Shaping a minibinder against a heavy-metal-associated domain

A tyrosine in a loop was the only aromatic residue at the binding site, a largely helical surface rich in small and aliphatic residues. The target was a heavy-metal-associated domain-containing protein from Natrinema, possibly represented here by a single domain.

Target sequence: MDEYTIEVPAMTCEGCEIVITGAVSVLSGVGKVDADAANGRVTIYGDPSAEPRVREAIEKAGYDVLE

Starting minibinder, 87 residues: SMKADLENAVPEMAAFMRSLFMKYPLSDETKKEIALSFLSSVSKLFSYHEEYVALGDRAGFLRKIEEVIAENRKTELSIVEKALAAQ

Predicted structure:
């Protein structure tokens, strides 16, 4: 199982963690999601080929992701 | 596909919720309440996805998505209204 991390600086509260987790967990190729508002990071465990769709889902939810 | 319809709907619901977080001076406790309502609505969509895939009825699933989104937005706005009235 591969992992990758996306920086999401606007994810700053537990409610934000819950929302981002829900939006990303629905995507094919995504297994476990660890949203960490304290560090503004989302760690995805799953197929790395899903990362563009994960980034798009987070941005569609209204949260900028860092390049 | 109906899975793609589900995958597109959930971020849209999340965007509405975030717009409320940005617009109103909500406590972290209220934001969590709204986020849990969002998750409840996502769970409903997963159940409907299973049902409508079994039926082979994409148009029906798209209508159900719209119904769940509308219901969720109404619920989230009600939570906001109640929180602001308590200030």
């Amino acid at each position: 199982m591969d992992e990758y991390t996306i920086e999401v600086p606007a994810m700053t509260c537990e409610g934000c963690e819950i929302v981002i987790t829900g939006a990303v967990s629905v995507l094919s190729g995504v297994g476990k999601v660890d949203a960490d508002a304290a560090n503004g990071r989302v760690t995805i465990y799953g197929d790395p080929s899903a990362e563009p769709r994960v980034r798009e889902a987070i941005e569609k939810a209204g949260y900028d992701v860092l390049e | 596909s109906m899975k793609a319809d589900l995958e597109n709907a959930v971020p849209e619901m999340a965007a509405f919720m975030r717009s409320l977080f940005m617009k109103y001076p909500l406590s972290d406790e209220t934001k969590k309440e709204i986020a849990l309502s969002f998750l409840s609505s996502v769970s409903k969509l997963f159940s409907y996805h299973e049902e409508y895939v079994a039926l082979g009825d994409r148009a029906g699933f798209l209508r159900k998505i719209e119904e769940v989104i509308a219901e969720n937005r109404k619920t989230e706005l009600s939570i906001v209204e109640k929180a602001l009235a308590a200030q």

All structures and binding outcomes came from computed models of the complex, and none was measured.

Two binder helices faced the target. Helix 1 ran from target Val26, Leu27 and Ser28, past Ala57, Lys60 and Ala61, to Gly62 and Tyr63. Helix 2 met target Glu14, Gly15, Ile18, Val19 and Val26. Each mutant carried one mutation in the binder and was compared with the running best, initially the starting design.

1. The prediction for valine in place of Glu7 was weaker binding. On helix 1, the glutamate had rested against target Val26 and Leu27 and hydrogen-bonded to Ser28, including its backbone. The mutant could not be placed confidently on the target. A short, nonpolar side chain cannot make those hydrogen bonds, which may explain the loss, and Glu7 stayed.

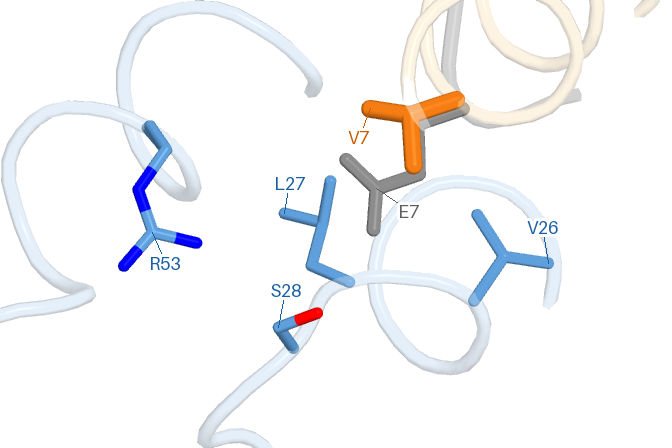
Valine in place of Glu7, with the old side chain gray, the new one orange, and target Val26, Leu27, Ser28 and Arg53 blue. Only one of the repeated predictions is pictured each time, with dashes for its possible hydrogen bonds; the discussion ignores those that don't recur across predictions.

2. For aspartate in place of Glu12, the computed call was that binding stayed about level. The glutamate, on helix 1, had no steady contact with the target, whereas aspartate formed a salt bridge with target Lys60. Charge pairs exposed to water often barely repay the cost of desolvation, and this may have been such a case. The mutation was not kept.

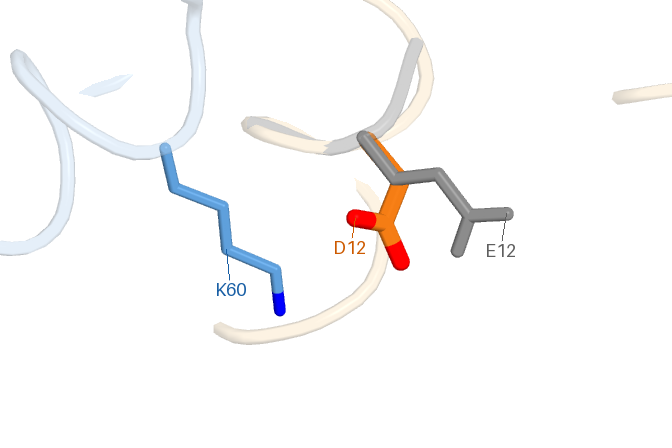
Aspartate in place of Glu12, beside target Lys60.

3. The mutant with phenylalanine in place of Leu6 gave roughly equal predicted affinity. Either side chain reached from helix 1 to target Val26, but with the ring present, binder Glu7 and Phe46 lost their contacts with that valine. The extra bulk seemed only to redistribute the packing, and Leu6 remained.

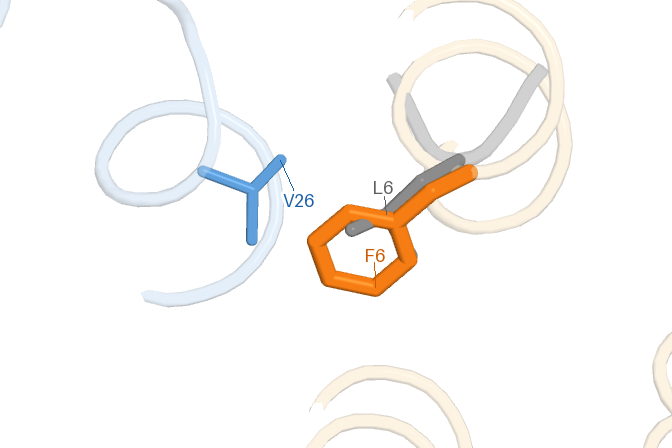
Phenylalanine in place of Leu6, beside target Val26.

4. Relative to the running best, isoleucine in place of Pro11 was predicted to bind far better. Both residues lay against target Ala57 and Lys60, but contacts shifted elsewhere. Binder Arg18 now met target Ala61, binder Phe21 met target Cys16, and binder Phe38 met target Gly22. Binder Glu7 lost its hydrogen bond to the target Ser28 side chain, while binder Val10 and Ala14 eased away from target Ala23 and Ala61, respectively. Isoleucine plausibly relieved proline's strain on helix 1 while supplying a larger nonpolar surface. This mutant became the running best.

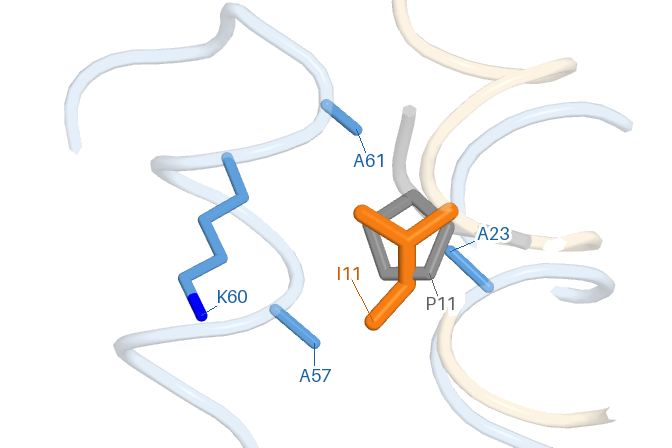
Isoleucine in place of Pro11, among target Ala23, Ala57, Lys60 and Ala61.

5. Swapped into the running best, leucine in place of Phe46 improved modelled binding. The ring had reached from helix 2 onto target Val26, which leucine only grazed. Binder Leu6 also lost contact with that valine, while binder Phe38 gained contact with target Val19. The smaller residue may have let helix 2 settle more favorably, and it was carried forward with Ile11.

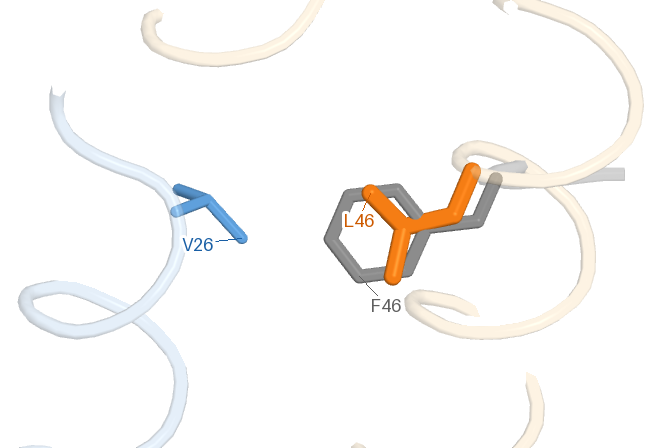
Leucine in place of Phe46, near target Val26.

6. Incorporating glycine in place of Ala35 left expected affinity about the same. On helix 2, alanine had sat against target Gly15 and Ile18, whereas glycine scarcely reached Ile18. New contacts from binder Phe21 to target Val19 and from binder Phe38 to target Ile18 perhaps made up for the missing methyl group. Ala35 was retained.

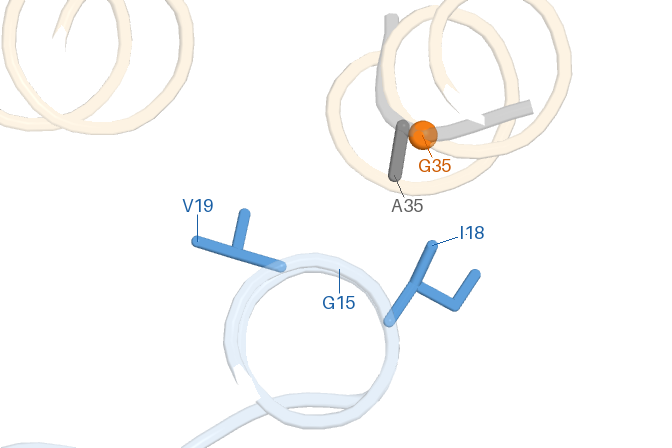
Glycine in place of Ala35, with target Gly15, Ile18 and Val19.

7. The prediction for methionine in place of Arg18 was much weaker binding. From helix 1, arginine had lain against target Gly62 and Tyr63 and hydrogen-bonded to the Gly62 backbone. Methionine kept only the tyrosine contact, and binder Phe21 parted from target Cys16. A long side chain without a hydrogen-bond donor was apparently insufficient, so Arg18 stayed.

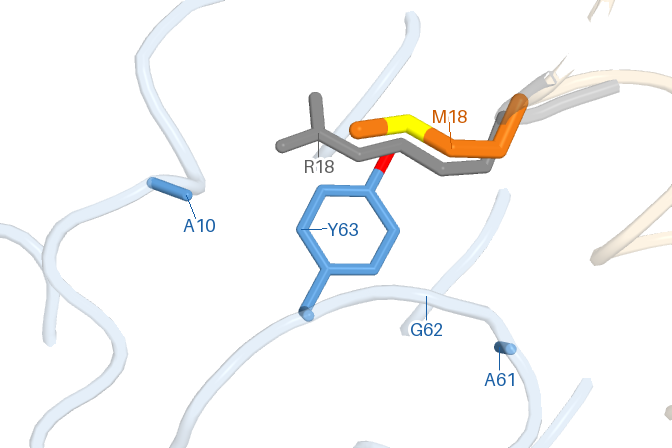
Methionine in place of Arg18, with target Ala10, Ala61, Gly62 and Tyr63.

8. For valine in place of Leu39, the computed call was essentially unchanged binding. Leucine on helix 2 had leaned on target Ile18, and the shorter valine only brushed it. Close packing from this position therefore seemed to contribute little. The running best kept its leucine.

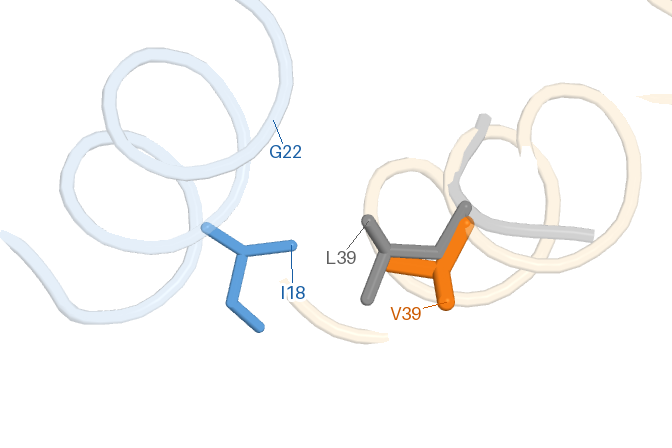
Valine in place of Leu39, near target Ile18 and Gly22.

9. The mutant with tryptophan in place of Ala14 suffered a large loss of predicted affinity. This helix 1 alanine had lightly touched target Val19, Ala23 and Ala61, and with tryptophan no reliable arrangement of the complex emerged. Light contact need not mean spare room, and the indole ring was probably too large for the gap. The mutation was discarded.

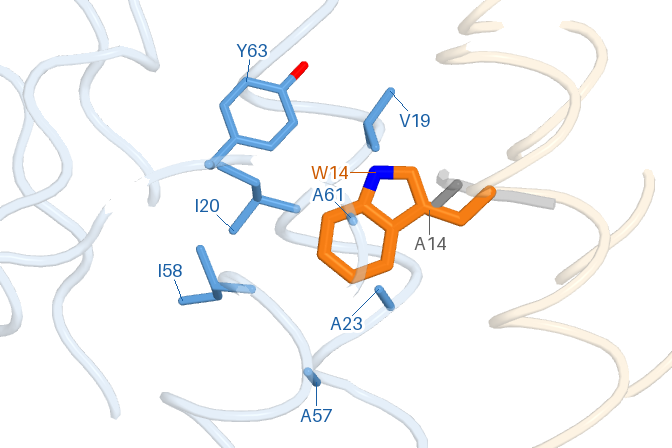
Tryptophan in place of Ala14, among target residues including Val19, Ala23, Ala61 and Tyr63.

10. Relative to the running best, glutamine in place of His49 was predicted to bind about equally well. Neither residue made a lasting contact with the target from this helix 2 position, so exchanging one polar group for another presumably left the interface undisturbed. His49 remained.

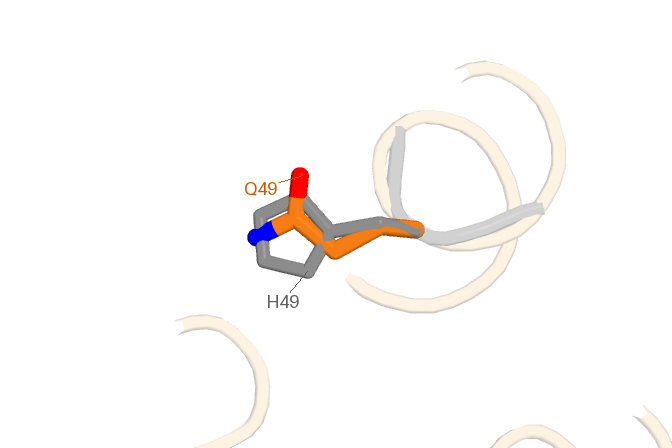
Glutamine in place of His49, with no target residue close enough to be drawn.

11. Swapped into the running best, arginine in place of Glu7 severely impaired modelled binding. The glutamate had still touched target Val26 and Leu27 and hydrogen-bonded to the Ser28 backbone, but the mutant's position on the target was uncertain. A carboxylate can accept a hydrogen bond from a backbone amide, which the side chains of arginine and valine cannot. Both results thus suggested a need for an acceptor, and Glu7 was kept.

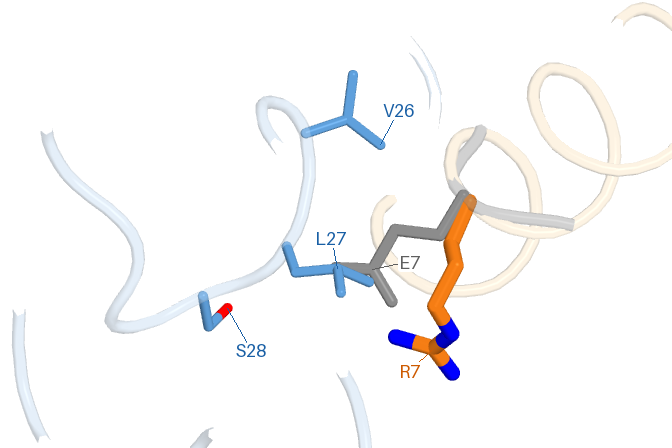
Arginine in place of Glu7, with target Val26, Leu27 and Ser28.

12. Incorporating methionine in place of Ala14 reduced expected affinity. Where alanine had made only glancing contacts, methionine pressed against target Val19, Ile20, Ala23, Ala61 and Tyr63. Binder Lys32 and Leu46 gained contacts with target Ile18 and Val26, respectively, while binder Phe38 left target Gly22. The added contacts did not account for the result. Flexible methionine may have fitted more easily than tryptophan while still crowding the interface, and Ala14 stayed.

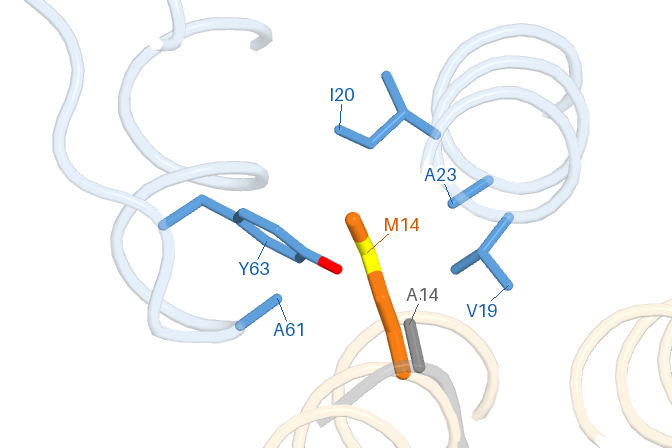
Methionine in place of Ala14, among target Val19, Ile20, Ala23, Ala61 and Tyr63.

13. The prediction for phenylalanine in place of Ala35 was far weaker binding. Alanine had fitted against target Gly15 and Ile18, whereas the mutant yielded no trustworthy model of the complex. A surface glycine lets a partner helix approach closely, which probably left space for glycine or alanine opposite it but none for a ring. The mutation was dropped.

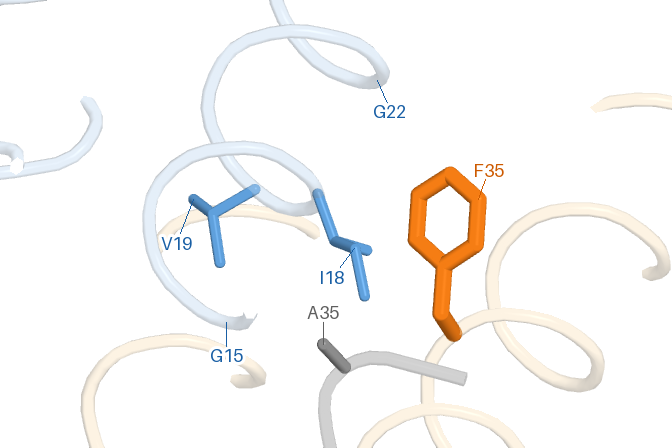
Phenylalanine in place of Ala35, with target Gly15, Ile18, Val19 and Gly22.

14. For glutamate in place of Ile11, the computed call was that binding fell sharply. Isoleucine had covered target Ala57 and Lys60, and although glutamate might have paired with the lysine, no dependable binding geometry was found. Burying a charge against nonpolar surface was the likely penalty. Merely lacking proline thus appeared insufficient at this position, and Ile11 was retained.

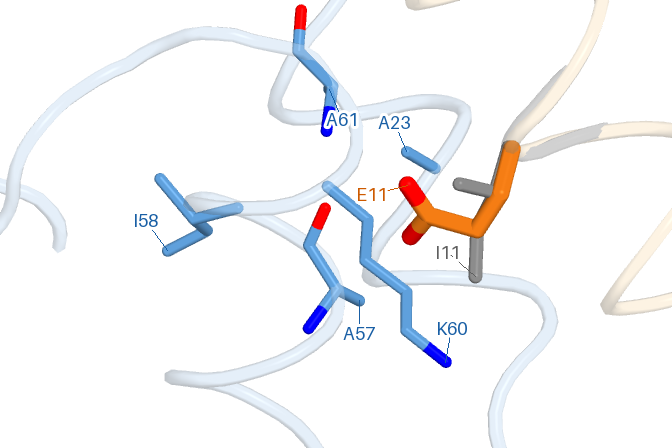
Glutamate in place of Ile11, laid onto the earlier design's pose, with target Ala23, Ala57, Ile58, Lys60 and Ala61.

15. The mutant with phenylalanine in place of Ala14 showed a large drop in predicted affinity. Alanine had skimmed target Val19, Ala23 and Ala61, but the ring's contacts could not be assigned with confidence. Together with tryptophan and methionine, this pointed to a narrow space in which rigid bulk cost most. Alanine again stayed.

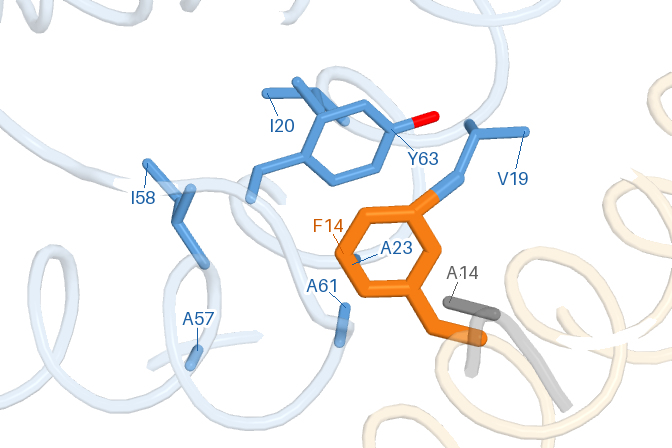
Phenylalanine in place of Ala14, among target residues including Val19, Ala23, Ala61 and Tyr63.

16. Relative to the running best, alanine in place of Arg18 was predicted to bind far worse. Like methionine, alanine still touched target Tyr63 but gave up both the packing and the backbone hydrogen bond at target Gly62. Since long and short replacements shared this deficit, arginine's hold on that glycine was probably what mattered. Arg18 remained.

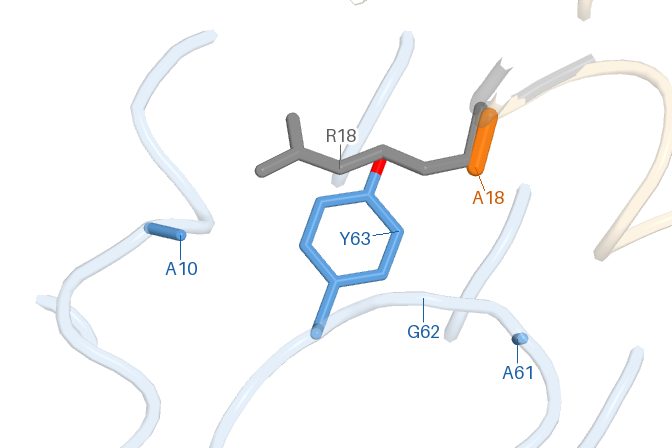
Alanine in place of Arg18, with target Ala10, Ala61, Gly62 and Tyr63.

17. Swapped into the running best, methionine in place of Ala35 greatly impaired modelled binding. Alanine's seat against target Gly15 and Ile18 gave way to a complex too uncertain to interpret. Methionine can bend where phenylalanine cannot, yet both fared badly, which implicated size itself. The mutation was set aside.

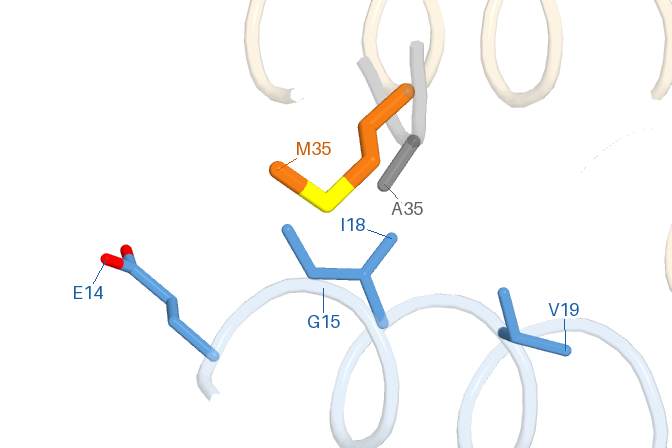
Methionine in place of Ala35, with target Glu14, Gly15, Ile18 and Val19.

18. Incorporating alanine in place of Met17 raised expected affinity. Methionine had extended from helix 1 onto target Val19. Alanine hardly reached that valine, but binder Phe21 now lay against it. Trimming a flexible side chain may have made way for the ring one helical turn along. This mutant, carrying Ile11, Ala17 and Leu46, became the running best.

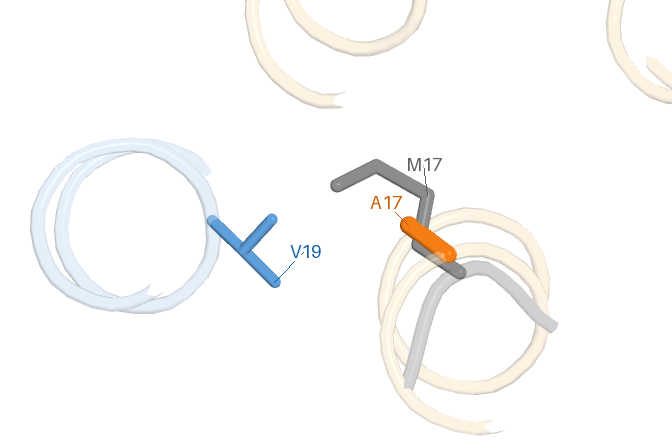
Alanine in place of Met17, beside target Val19.

19. The prediction for tyrosine in place of Lys3 was little change in binding. Near the start of helix 1, both residues hydrogen-bonded to the backbone of target Val26, and tyrosine also rested against it. Binder Leu6 and Val10 regained contacts with target Val26 and Ala23, respectively. The contacts did not reveal why this extra packing brought no benefit, and Lys3 was kept.

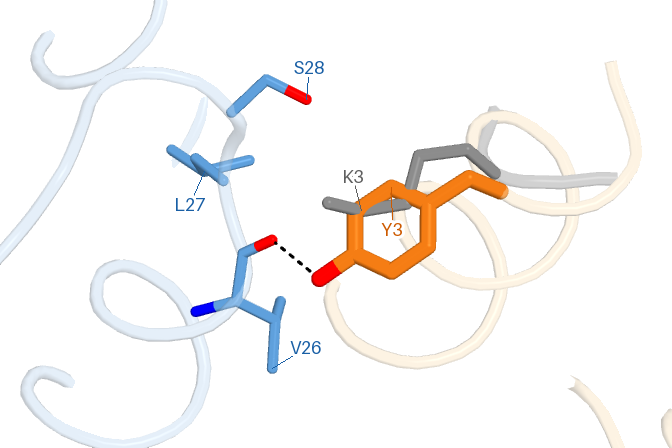
Tyrosine in place of Lys3, with target Val26, Leu27 and Ser28.

The best design overall was mutant 18, which combined isoleucine in place of Pro11, alanine in place of Met17 and leucine in place of Phe46. It was predicted to bind far better than the starting design, and its interface was modelled with confidence.

Final sequence: SMKADLENAVIEMAAFARSLFMKYPLSDETKKEIALSFLSSVSKLLSYHEEYVALGDRAGFLRKIEEVIAENRKTELSIVEKALAAQ

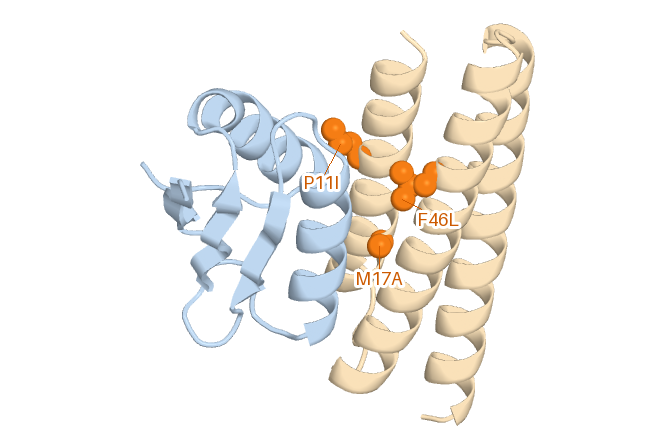
The whole final complex, with the target pale blue, the binder pale orange and the side chains that differ from the start as orange spheres.

On binder helix 1, the predictions favored a nonpolar residue between two polar anchors. Isoleucine at position 11 covered target Ala57 and Lys60, while glutamate at 7 and arginine at 18 hydrogen-bonded to the target backbone at Ser28 and Gly62. Where the proteins approached closely, small binder residues were preferred: alanine at 14, and alanine or glycine at 35. Less bulk also helped with alanine at 17 and leucine at 46, possibly by letting binder Phe21 and Phe38 settle around target Val19. Those rings, and the salt bridge from binder Lys32 to target Glu14, were part of the final interface but were never tested by mutation.

The predictions disfavored bulky residues at binder positions 14 and 35, proline or glutamate at 11, and replacements at 7 or 18 that could not supply the same hydrogen bonds. The mutations tried at 3, 6, 12, 39 and 49 made little difference. In these models, the target rewarded a close, uncrowded nonpolar fit, flanked by hydrogen bonds to the backbone of its loops.